# A nanobody on the helical face of Diablo

The binder covers a largely helical surface of mitochondrial Diablo homolog, where exposed tryptophan, leucine and isoleucine side chains lie among charged ones. It is a 126-residue nanobody that meets this surface mainly through three loops, CDR1, CDR2 and CDR3. All structures and binding effects here are inferred by computation, not measured.

Target sequence: MASLPRRLLWSVSYIVRESFPIVSKRNCVSLLQGSWRKVLSVGVGTSLCAIPVGQRSEPTLSSESLIKRAASLVADSSSTFLSQTTYALVESLTEYTTAVYTLISLQQKYSSLLDKINSNEESAIWQVIIGARVQINQLKEQYMKYESSWQRAVSLSEMAAEAAYQSGADQASMTVRNHIQIVQTQVQGARDQAHMAEVQLAASQTEEIKRTITEDKGNPPSGGSPRNSLSEEEDIPEAYLRED

Starting nanobody: EVQLLESGGGLVQPGGSLRLSCAASGFTFRRNIMSWVRQAPGKGPEWVSGIFPSGGITYYADSVQGRFTISRDNSKNTLYLQMNSLRAEDTAVYYCARDQMLIGVNGDITFTILSRGQGTLVTVSS

The two are predicted to dock like this:
């Protein structure tokens, strides 16, 4: 045993989740319209009797036309799936990013309070910090899961765009390809924000070390043998000894 | 200038007790995580125990859990290690150290030793 408590209070994760509500799902499938459509030939006024009997050529019933229409429907459905997986991924990356910034804020708050807290308060604050760390792990697992679903949605949409193009549904193909480009930009923006948060966490910890050394007024330490350990009960990670 | 001065080492019989002290100066003691590291003859350093700045969290290596107690007195800038039920394998030079904790987003919790003293020898033998 060599680790600090990792989980006892869950209030940080509760606060973070309250900031990002989940959007409701919707169904976009409707029942097949009846198998028969009668062309209304009501003669509103007798002049409709001159309606060209060129007749209802029914280009929508040719095999080529029906395949083109089907390809367009697949493109629409793939676009919906892409939107939903994009939203889930961006939301989960945003939750992760917020959780990382929350950890940074908690560590800074602890550092600012060090001169004013007793041992019980210190233990309580550290329970919150460890809880925030556990939340980050959970949110990382969540966004990695949605990353996989999103990548499948992108691949499916690329295939739908190609099928629409091959079937002559050029507008449907272009619409899907534009949609893919848009969601890739949105996801990349969310990834960049998550990466920035991770960089800020590392920078915050480096700044803390630098401030501590500056306050020493002085001479370098007489021995630099790193030691790493946190130990408090069953939930604390083992300590590590590091040389840097 | 940072100084960590360990004292209280000596010769003791197996099953005995010993209390180490570490007098700290040159830094703000109460704001720092403190630890004890030991190095047995011919072996690499081994982390023993650590304590958070206000004493609210203490932690121990499995090899000393239940036998050693770390404590600190922030009014005297002093770190202590009470060692009970000593064994021959506890023979080592014991160092007082000042640590900094790093929490990585990938689950890594690590410490970097910022300062370490010269050590005090503890010998456990019949």
């Amino acid at each position: 045993m060599a680790s600090l408590p990792r989980r006892l209070l869950w209030s940080v994760s509760y606060i973070v989740r309250e900031s990002f509500p989940i959007v409701s799902k919707r169904n976009c499938v409707s029942l097949l319209q009846g198998s028969w459509r009668k062309v209304l030939s009501v003669g509103v006024g007798t002049s409709l009797c001159a309606i060209p009997v060129g007749q209802r050529s029914e280009p929508t019933l040719s095999s080529e036309s029906l395949i083109k229409r089907a390809a367009s429907l697949v493109a629409d459905s793939s676009s919906t799936f892409l939107s939903q997986t994009t939203y889930a991924l961006v939301e989960s990356l945003t939750e992760y990013t917020t959780a990382v910034y929350t950890l940074i804020s908690l560590q800074q708050k602890y550092s600012s309070l060090l001169d004013k807290i007793n041992s019980n308060e210190e233990s309580a604050i550290w329970q919150v910090i460890i809880g925030a760390r556990v939340q980050i792990n959970q949110l990382k697992e969540q966004y990695m899961k949605y990353e996989s679903s999103w990548q499948r949605a992108v691949s499916l949409s690329e295939m739908a765009a190609e099928a629409a193009y091959q079937s002559g549904a050029d507008q449907a193909s272009m619409t899907v390809r534009n949609h893919i480009q848009i969601v890739q930009t949105q996801v990349q923006g969310a990834r960049d924000q998550a990466h920035m948060a991770e960089v800020q966490l590392a920078a915050s910890q480096t700044e803390e070390i630098k401030r501590t050394i500056t306050e020493d007024k002085g001479n370098p330490p007489s021995g630099g043998s790193p030691r790493n350990s946190l130990s408090e009960e069953e939930d604390i990670p083992e300590a590590y000894l590091r040389e840097d | 200038e940072v100084q960590l001065l360990e004292s209280g080492g000596g010769l003791v019989q197996p099953g005995g007790s010993l209390r180490l002290s570490c007098a700290a100066s040159g830094f703000t003691f109460r704001r720092n995580i403190m630890s004890w590291v030991r190095q047995a003859p011919g072996k690499g350093p081994e982390w023993v125990s650590g304590i958070f700045p206000s004493g609210g969290i203490t932690y121990y290596a499995d090899s000393v859990q239940g036998r050693f107690t770390i404590s600190r007195d922030n009014s005297k800038n002093t770190l202590y290690l009470q060692m009970n039920s000593l064994r021959a394998e506890d023979t080592a030079v014991y160092y007082c150290a000042r640590d900094q904790m790093l929490i990585g987003v990938n689950g890594d919790i690590t410490f970097t030793i910022l300062s370490r003293g010269q050590g005090t020898l503890v010998t456990v033998s019949s």

Numbering is sequential along each chain and follows no antibody scheme. Every change is to the binder, and each mutant is built from and compared with the incumbent, the best design so far.

## The CDR loops on the helical face

Mutant 1 changes Pro53 to His in CDR2, and Asn106 to Asp and Phe111 to Gln in CDR3. Pro53 rests on target Leu114, Asn106 hydrogen-bonds to target Lys140, and Phe111 grazes target Tyr240. Does this make a weaker binder?

Result: Yes, a weaker one is predicted. The pose shifts, and His53 hydrogen-bonds to target Tyr110 and Glu122. However, Asp106 has no steady partner, Gln111 only brushes target Arg242, and binder Ile103 leaves target Trp126. The CDR3 losses may outweigh the new bonds.

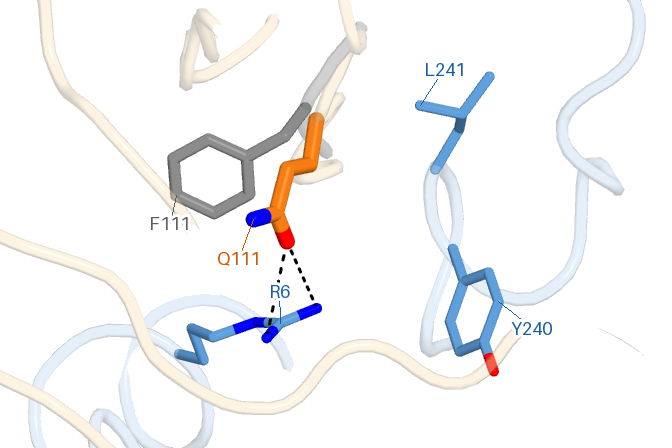
Phe111 to Gln, with the old binder laid onto the new pose, shows the old side chain in gray, the new in orange, and target Tyr240 and Leu241 in blue. Here and below, any dashes link polar atoms that lie close in one sampled model; the description keeps to bonds found in a majority of the models.

Mutant 2 changes Arg31 to Tyr in CDR1, and Ile103 to Val and Asp108 to Asn in CDR3. Arg31 forms a salt bridge with target Asp115, bonds to the target's Ser111 backbone and lies against its Leu114. Ile103 contacts target Trp126, Arg133 and Gln205, while Asp108 skims that arginine. Keep, cut, or indifferent?

Result: Cut; predicted binding worsens greatly. No reliable pose emerges. Losing the salt bridge and shortening a packed side chain are both plausible causes.

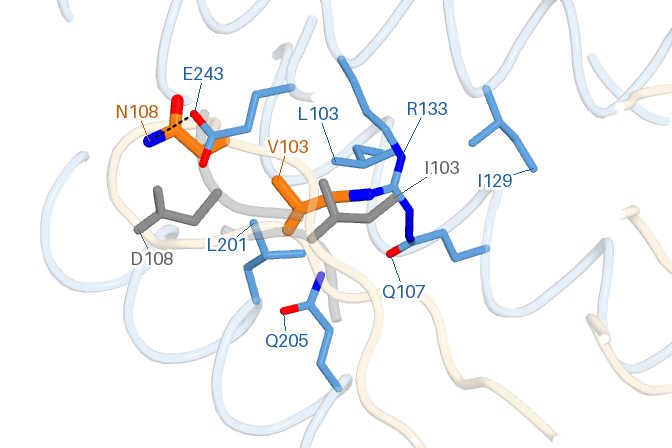
Ile103 to Val and Asp108 to Asn appear with target Leu103, Arg133 and Gln205.

Mutant 3 changes Gly55 to His in CDR2 and Asp108 to Trp. The Gly55 backbone hydrogen-bonds to target Glu122, and Asp108 hardly reaches target Arg133. Is it going to bind worse?

Result: Yes, far worse in the prediction. The binder cannot be placed with confidence. Either bulky ring might be responsible, and the CDR2 turn may need glycine's flexibility.

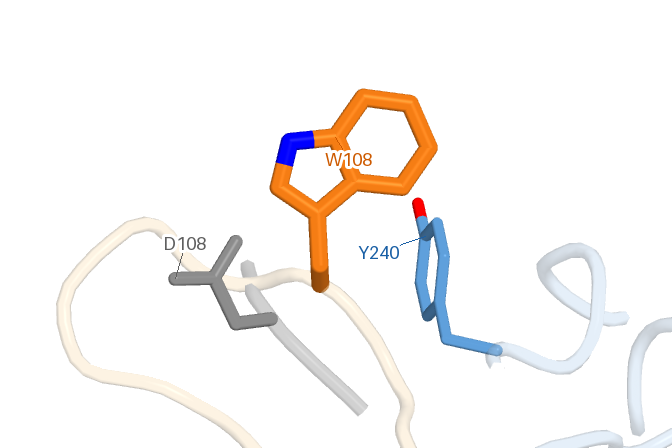
Asp108 to Trp appears with target Tyr240, the mutant laid onto the earlier design's pose.

Mutant 4 changes Phe27 to Ile in CDR1, Ser54 to Asp in CDR2 and Ser115 to Gly in CDR3. Phe27 brushes target Asp216, Ser54 hydrogen-bonds to the target's Glu122 and Ile117 backbone, and Ser115 has no steady contact. Do these changes favor binding or disfavor it?

Result: They are predicted to disfavor it strongly. There is no dependable pose to inspect, but an aspartate beside target Glu122 could bring like charges together.

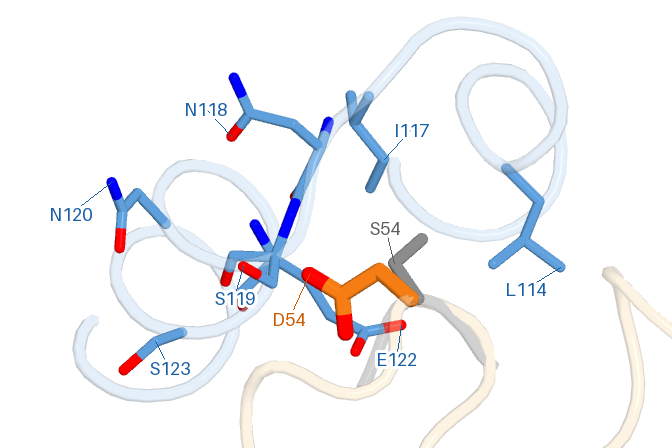
Ser54 to Asp appears with target Ile117 and Glu122, the mutant laid onto the earlier design's pose.

Mutant 5 changes Arg31 to Gly and, in CDR2, Thr58 to Glu. Arg31 engages target Ser111, Leu114 and Asp115, whereas Thr58 has no lasting partner. Does it gain or lose affinity against the incumbent?

Result: It loses a great deal of predicted affinity, and its pose is uncertain. Both mutants lacking Arg31 fare badly, which suggests its contacts matter, though neither isolates it.

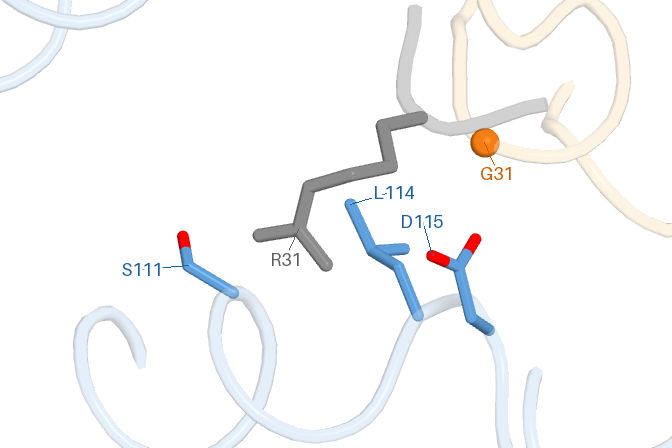
Arg31 to Gly is shown with target Ser111, Leu114 and Asp115.

## CDR2 and the patch around target Glu122

Mutant 6 changes only Ser54 to Arg, replacing the serine bonded to target Ile117 and Glu122. Might this weaken the binder?

Result: Not weaker; predicted to be stronger, in fact, and it becomes the incumbent. In a shifted pose, Arg54 lies against target Leu114, Ile117 and Glu122 and keeps the backbone bond to that glutamate. Binder Arg31 gains packing on target Asp115, while binder Arg30 retains only its salt bridge there. Arginine probably suits this patch because its long stem covers hydrophobic residues and its charge complements the nearby acid.

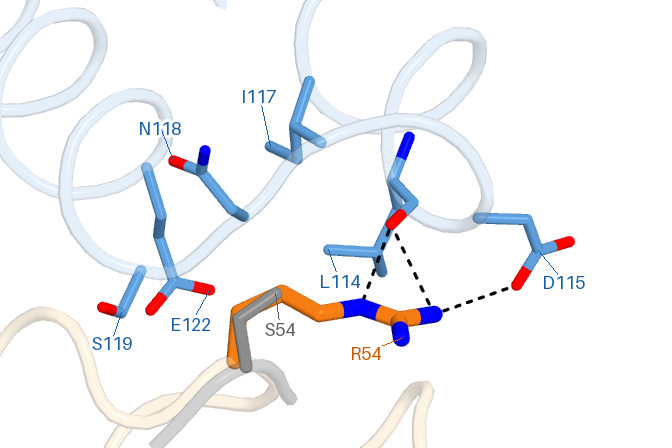
Ser54 to Arg is shown with target Leu114, Ile117 and Glu122.

Mutant 7 changes Phe52 to Leu in CDR2, Arg54 to Gly and Asp108 to Glu. Phe52 leans on target Trp126, Arg54 covers the patch just described, and Asp108 now lacks a steady contact. What is the call: keep, cut, or indifferent?

Result: Cut; computed binding falls sharply. The pose moves, Leu52 meets target Glu122 and Trp126, binder Tyr59 bonds to that tryptophan, and Glu108 grazes target Arg133. Gly54 keeps just the backbone bond, so the lost arginine packing is a likely contributor.

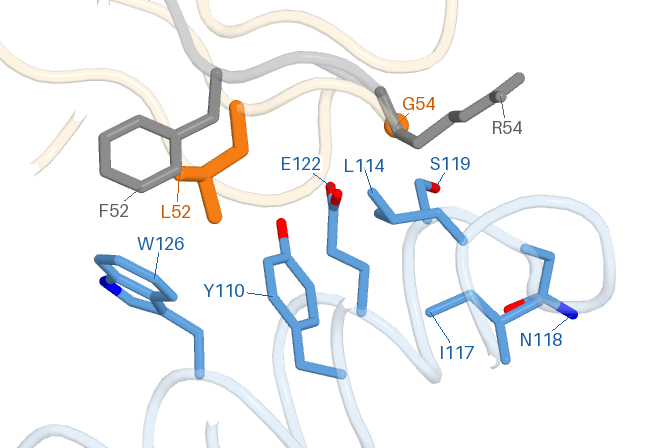
Arg54 to Gly and Phe52 to Leu appear with target Leu114, Glu122 and Trp126.

Mutant 8 changes Thr28 to Gly and Arg30 to Thr in CDR1, and Gly56 to Met in CDR2. Thr28 skims target Glu215, Arg30 pairs with target Asp115, and the Gly56 backbone bonds to target Glu122. Will it bind worse?

Result: Yes, it is expected to bind much worse. No trustworthy pose results. A lost salt bridge or a crowded turn could account for this.

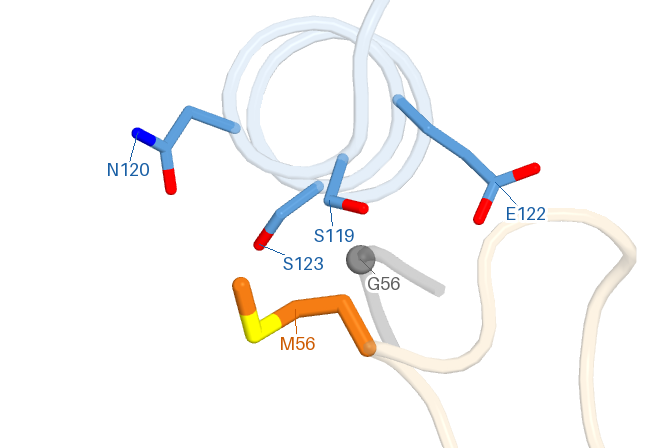
Gly56 to Met is shown with target Ser119, Glu122 and Ser123.

## CDR3 and the CDR2 turn

Mutant 9 changes Gln100 to Tyr, Asp108 to Gly and Thr110 to Arg, all in CDR3. Gln100 rests on target Ile209, and the other two have no steady contact. Is binding favored or disfavored?

Result: Favored, by prediction, and all three changes join Arg54 in the incumbent. Tyr100 packs against target Glu208 and Ile209 and hydrogen-bonds to the glutamate. Arg110 forms a salt bridge with target Glu233 and touches target Asp235, while Gly108 brushes target Arg133. As the pose shifts, binder Trp47, Phe52 and Asp62 reach target Ile236, Leu241 and Tyr240, respectively. Broader helix packing and charge pairing with the acidic tail may both help, but the credit cannot be divided.

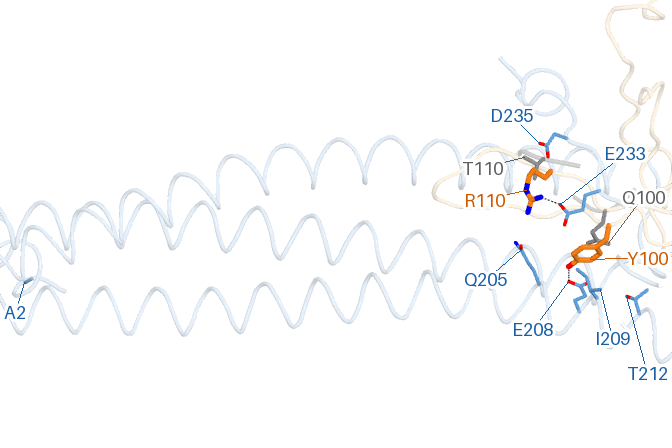
Gln100 to Tyr and Thr110 to Arg appear with target Glu208, Ile209, Glu233 and Asp235.

Mutant 10 changes only Gly56 to Thr, at a residue whose backbone bonds to target Glu122. Is affinity gained or lost?

Result: Modelled affinity is lost, by a wide margin. Thr56 hydrogen-bonds to target Ser119 and Glu122, but binder Arg54 trades target Leu114 for Ser119, and binder Gly55 and Asp62 lose their backbone bonds to the target. A branched side chain seems to disturb the turn more than its new bonds repay, which also fits the methionine mutant.

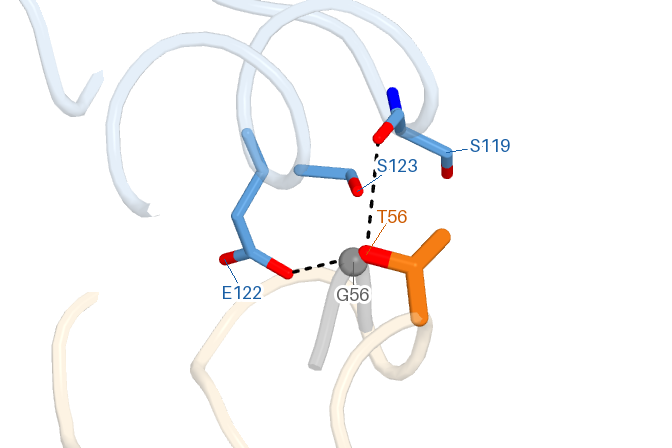
Gly56 to Thr is shown with target Ser119, Glu122 and Ser123.

Mutant 11 changes Tyr100 to Trp. The tyrosine covers target Glu208 and Ile209 and bonds to the former. Is this a weaker binder?

Result: Not weaker, just about equivalent in the prediction, so Tyr100 stays. Trp100 keeps the packing and adds target Thr212 but loses the hydrogen bond, and contacts with target Tyr240 and Leu241 lapse elsewhere. The larger ring may offset those losses.

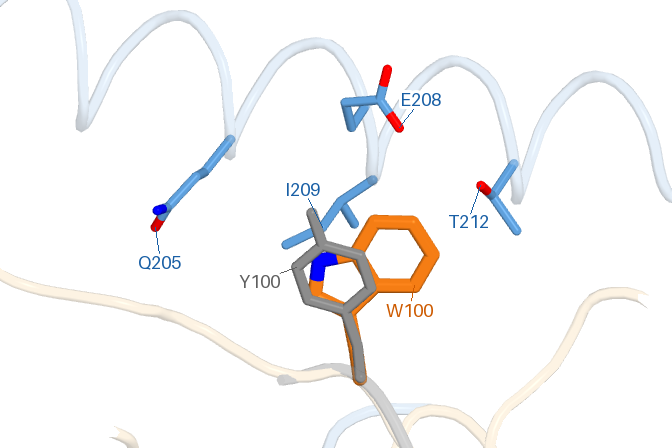
Tyr100 to Trp is shown with target Glu208, Ile209 and Thr212.

Mutant 12 changes Gly26 to Glu in CDR1, and Tyr100 to Asn and Leu114 to Ser in CDR3. Gly26 bonds backbone to backbone with target Lys217, Tyr100 holds target Glu208 and Ile209, and the binder's Leu114 grazes target Ile209, Thr212 and Ser229. Keep it, cut it, or call it even?

Result: Cut; predicted binding worsens. Asn100 retains only target Ile209, Glu26 loses the backbone bond, and Ser114 finds no steady partner. This fits a preference for a large ring at binder position 100, without proving it.

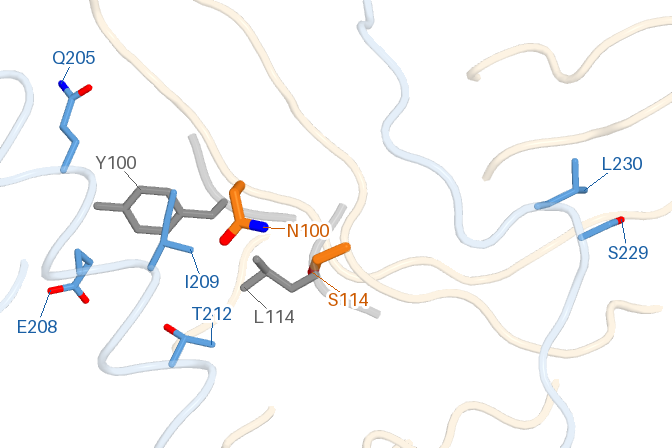
Tyr100 to Asn and Leu114 to Ser appear with target Glu208, Ile209 and Ser229.

Mutant 13 changes Arg54 to Asn, Ile103 to Asn and Phe111 to Ser. Arg54 lies on target Leu114 and Glu122, and Ile103 on target Trp126 and Arg133. Phe111 now meets target Ile236 and shares a backbone bond with target Glu234. Is this one going to bind worse?

Result: Yes, far worse, as modelled. In an altered pose, Asn54 hydrogen-bonds to target Leu114 and Glu122, but Asn103 loses target Trp126 and Ser111 only skims target Ala239 and Tyr240. Small polar groups probably cannot replace the lost packing.

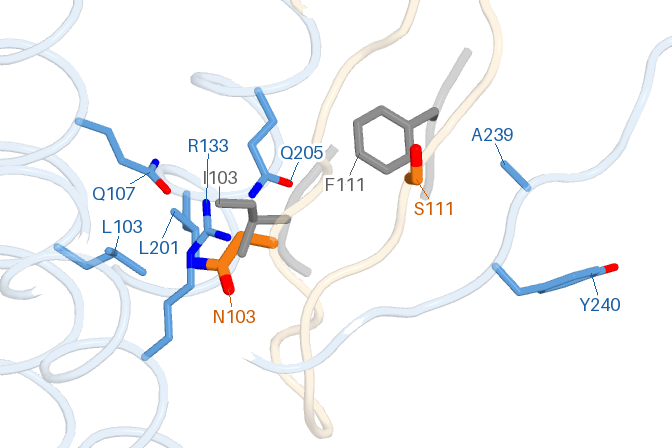
Ile103 to Asn and Phe111 to Ser appear with target Arg133, Gln205 and Tyr240.

Mutant 14 changes Gly55 to Tyr and Tyr59 to Val in CDR2, and Ile109 to Val in CDR3. Gly55 bonds to target Glu122, Tyr59 contacts target Ile236 and Tyr240, and Ile109 contacts target Arg133 and Leu241. Does the set favor binding or disfavor it?

Result: It heavily disfavors predicted binding, leaving no convincing pose. A ring at binder position 55 again accompanies a large loss, although the smaller valines could also sacrifice packing.

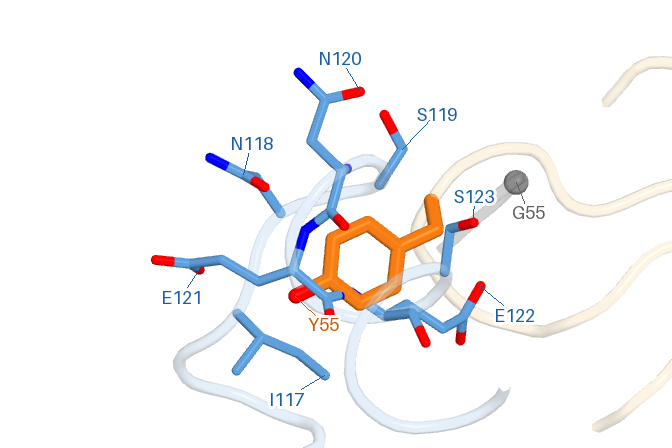
Gly55 to Tyr appears with target Ser119 and Glu122, the mutant laid onto the earlier design's pose.

## Around target Arg133, Trp126 and Thr212

Mutant 15 changes Gly104 to Asn and Gly108 to Arg. Both CDR3 glycines lightly touch target Arg133. Does it gain or lose affinity?

Result: Neither; computed affinity is roughly conserved, and the incumbent stands. Asn104 has no steady contact and Arg108 only brushes target Arg133, suggesting that both positions tolerate variety.

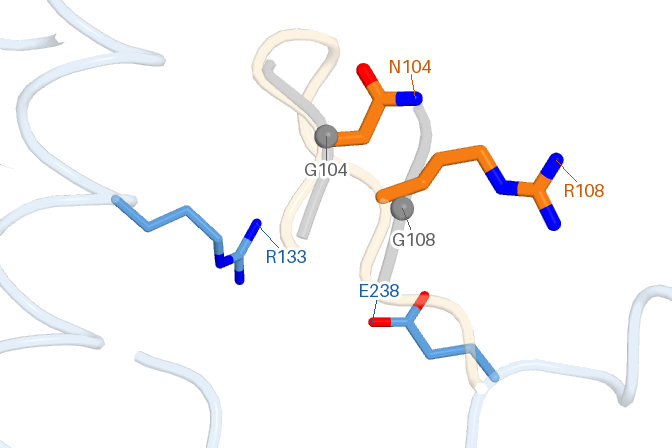
Gly108 to Arg and Gly104 to Asn appear with target Arg133 and Glu238.

Mutant 16 changes Phe52 to Met and Gly104 to Leu. Phe52 sits against target Trp126 and Leu241, while Gly104 grazes target Arg133. Would the pair make a weaker binder?

Result: No, a stronger one is predicted, and both changes enter the incumbent. Met52 packs against target Tyr110 and Trp126, and Leu104 just reaches target Leu201. Binder Tyr59, Val105 and Asn106 gain hydrogen bonds to target Trp126, Tyr96 and Asn137, respectively, while some contacts with target Asp115 and Tyr240 go. Flexible methionine may fit the aromatic pair better, or leucine may steady CDR3; neither is tested alone.

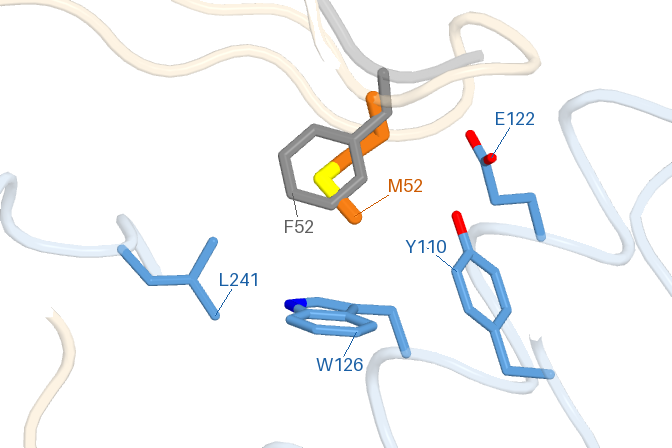
Phe52 to Met is shown with target Tyr110, Trp126 and Leu241.

Mutant 17 changes Asn32 to His in CDR1 and Thr58 to Pro. Asn32 skims target Thr212, and Thr58 has no steady contact. Keep, cut, or indifferent?

Result: Cut; binding is expected to worsen. Contacts at the changed positions stay the same and do not explain it. Elsewhere, binder Met52 leaves target Tyr110, and binder Val105 and Asn106 lose their new bonds, perhaps because the loops are reshaped.

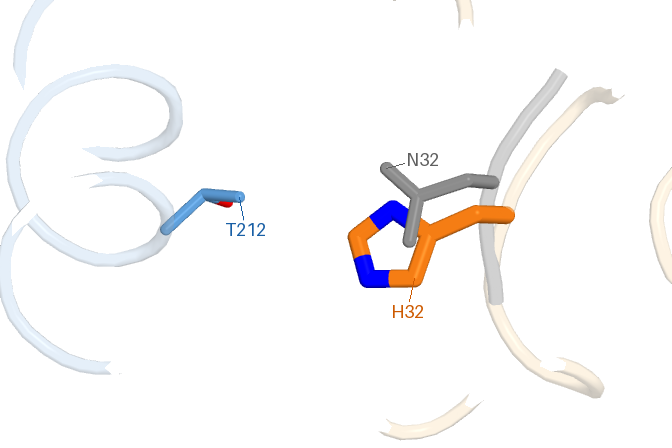
Asn32 to His is shown with target Thr212.

## The whole interface

The best design is mutant 16, predicted to bind far better than the start. It carries Phe52 to Met, Ser54 to Arg, Gln100 to Tyr, Gly104 to Leu, Asp108 to Gly and Thr110 to Arg.

Final nanobody: EVQLLESGGGLVQPGGSLRLSCAASGFTFRRNIMSWVRQAPGKGPEWVSGIMPRGGITYYADSVQGRFTISRDNSKNTLYLQMNSLRAEDTAVYYCARDYMLILVNGGIRFTILSRGQGTLVTVSS

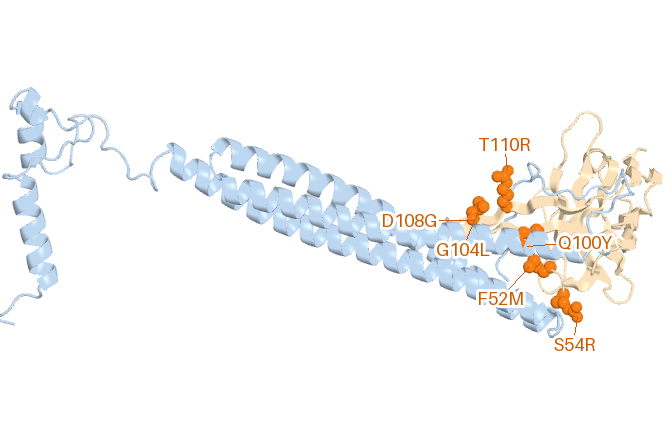
The final complex shows the target in pale blue and the binder in pale orange, with side chains that differ from the start as orange spheres.

The predictions most clearly favor a long, positive side chain at binder position 54, against target Leu114 and Glu122, and glycine at 56, since single changes test both. At binder position 100, either tyrosine or tryptophan suits target Glu208 and Ile209.

With less certainty, they favor binder arginines at 30 and 31 facing target Asp115 and at 110 facing target Glu233, along with glycine at 55, methionine at 52 beside target Tyr110 and Trp126, and hydrophobic isoleucine at 103. Binder positions 104 and 108 appear more permissive. The predictions discourage crowding the CDR2 turn, placing an acid beside target Glu122, and trading well-packed side chains for small polar ones, even when new hydrogen bonds form.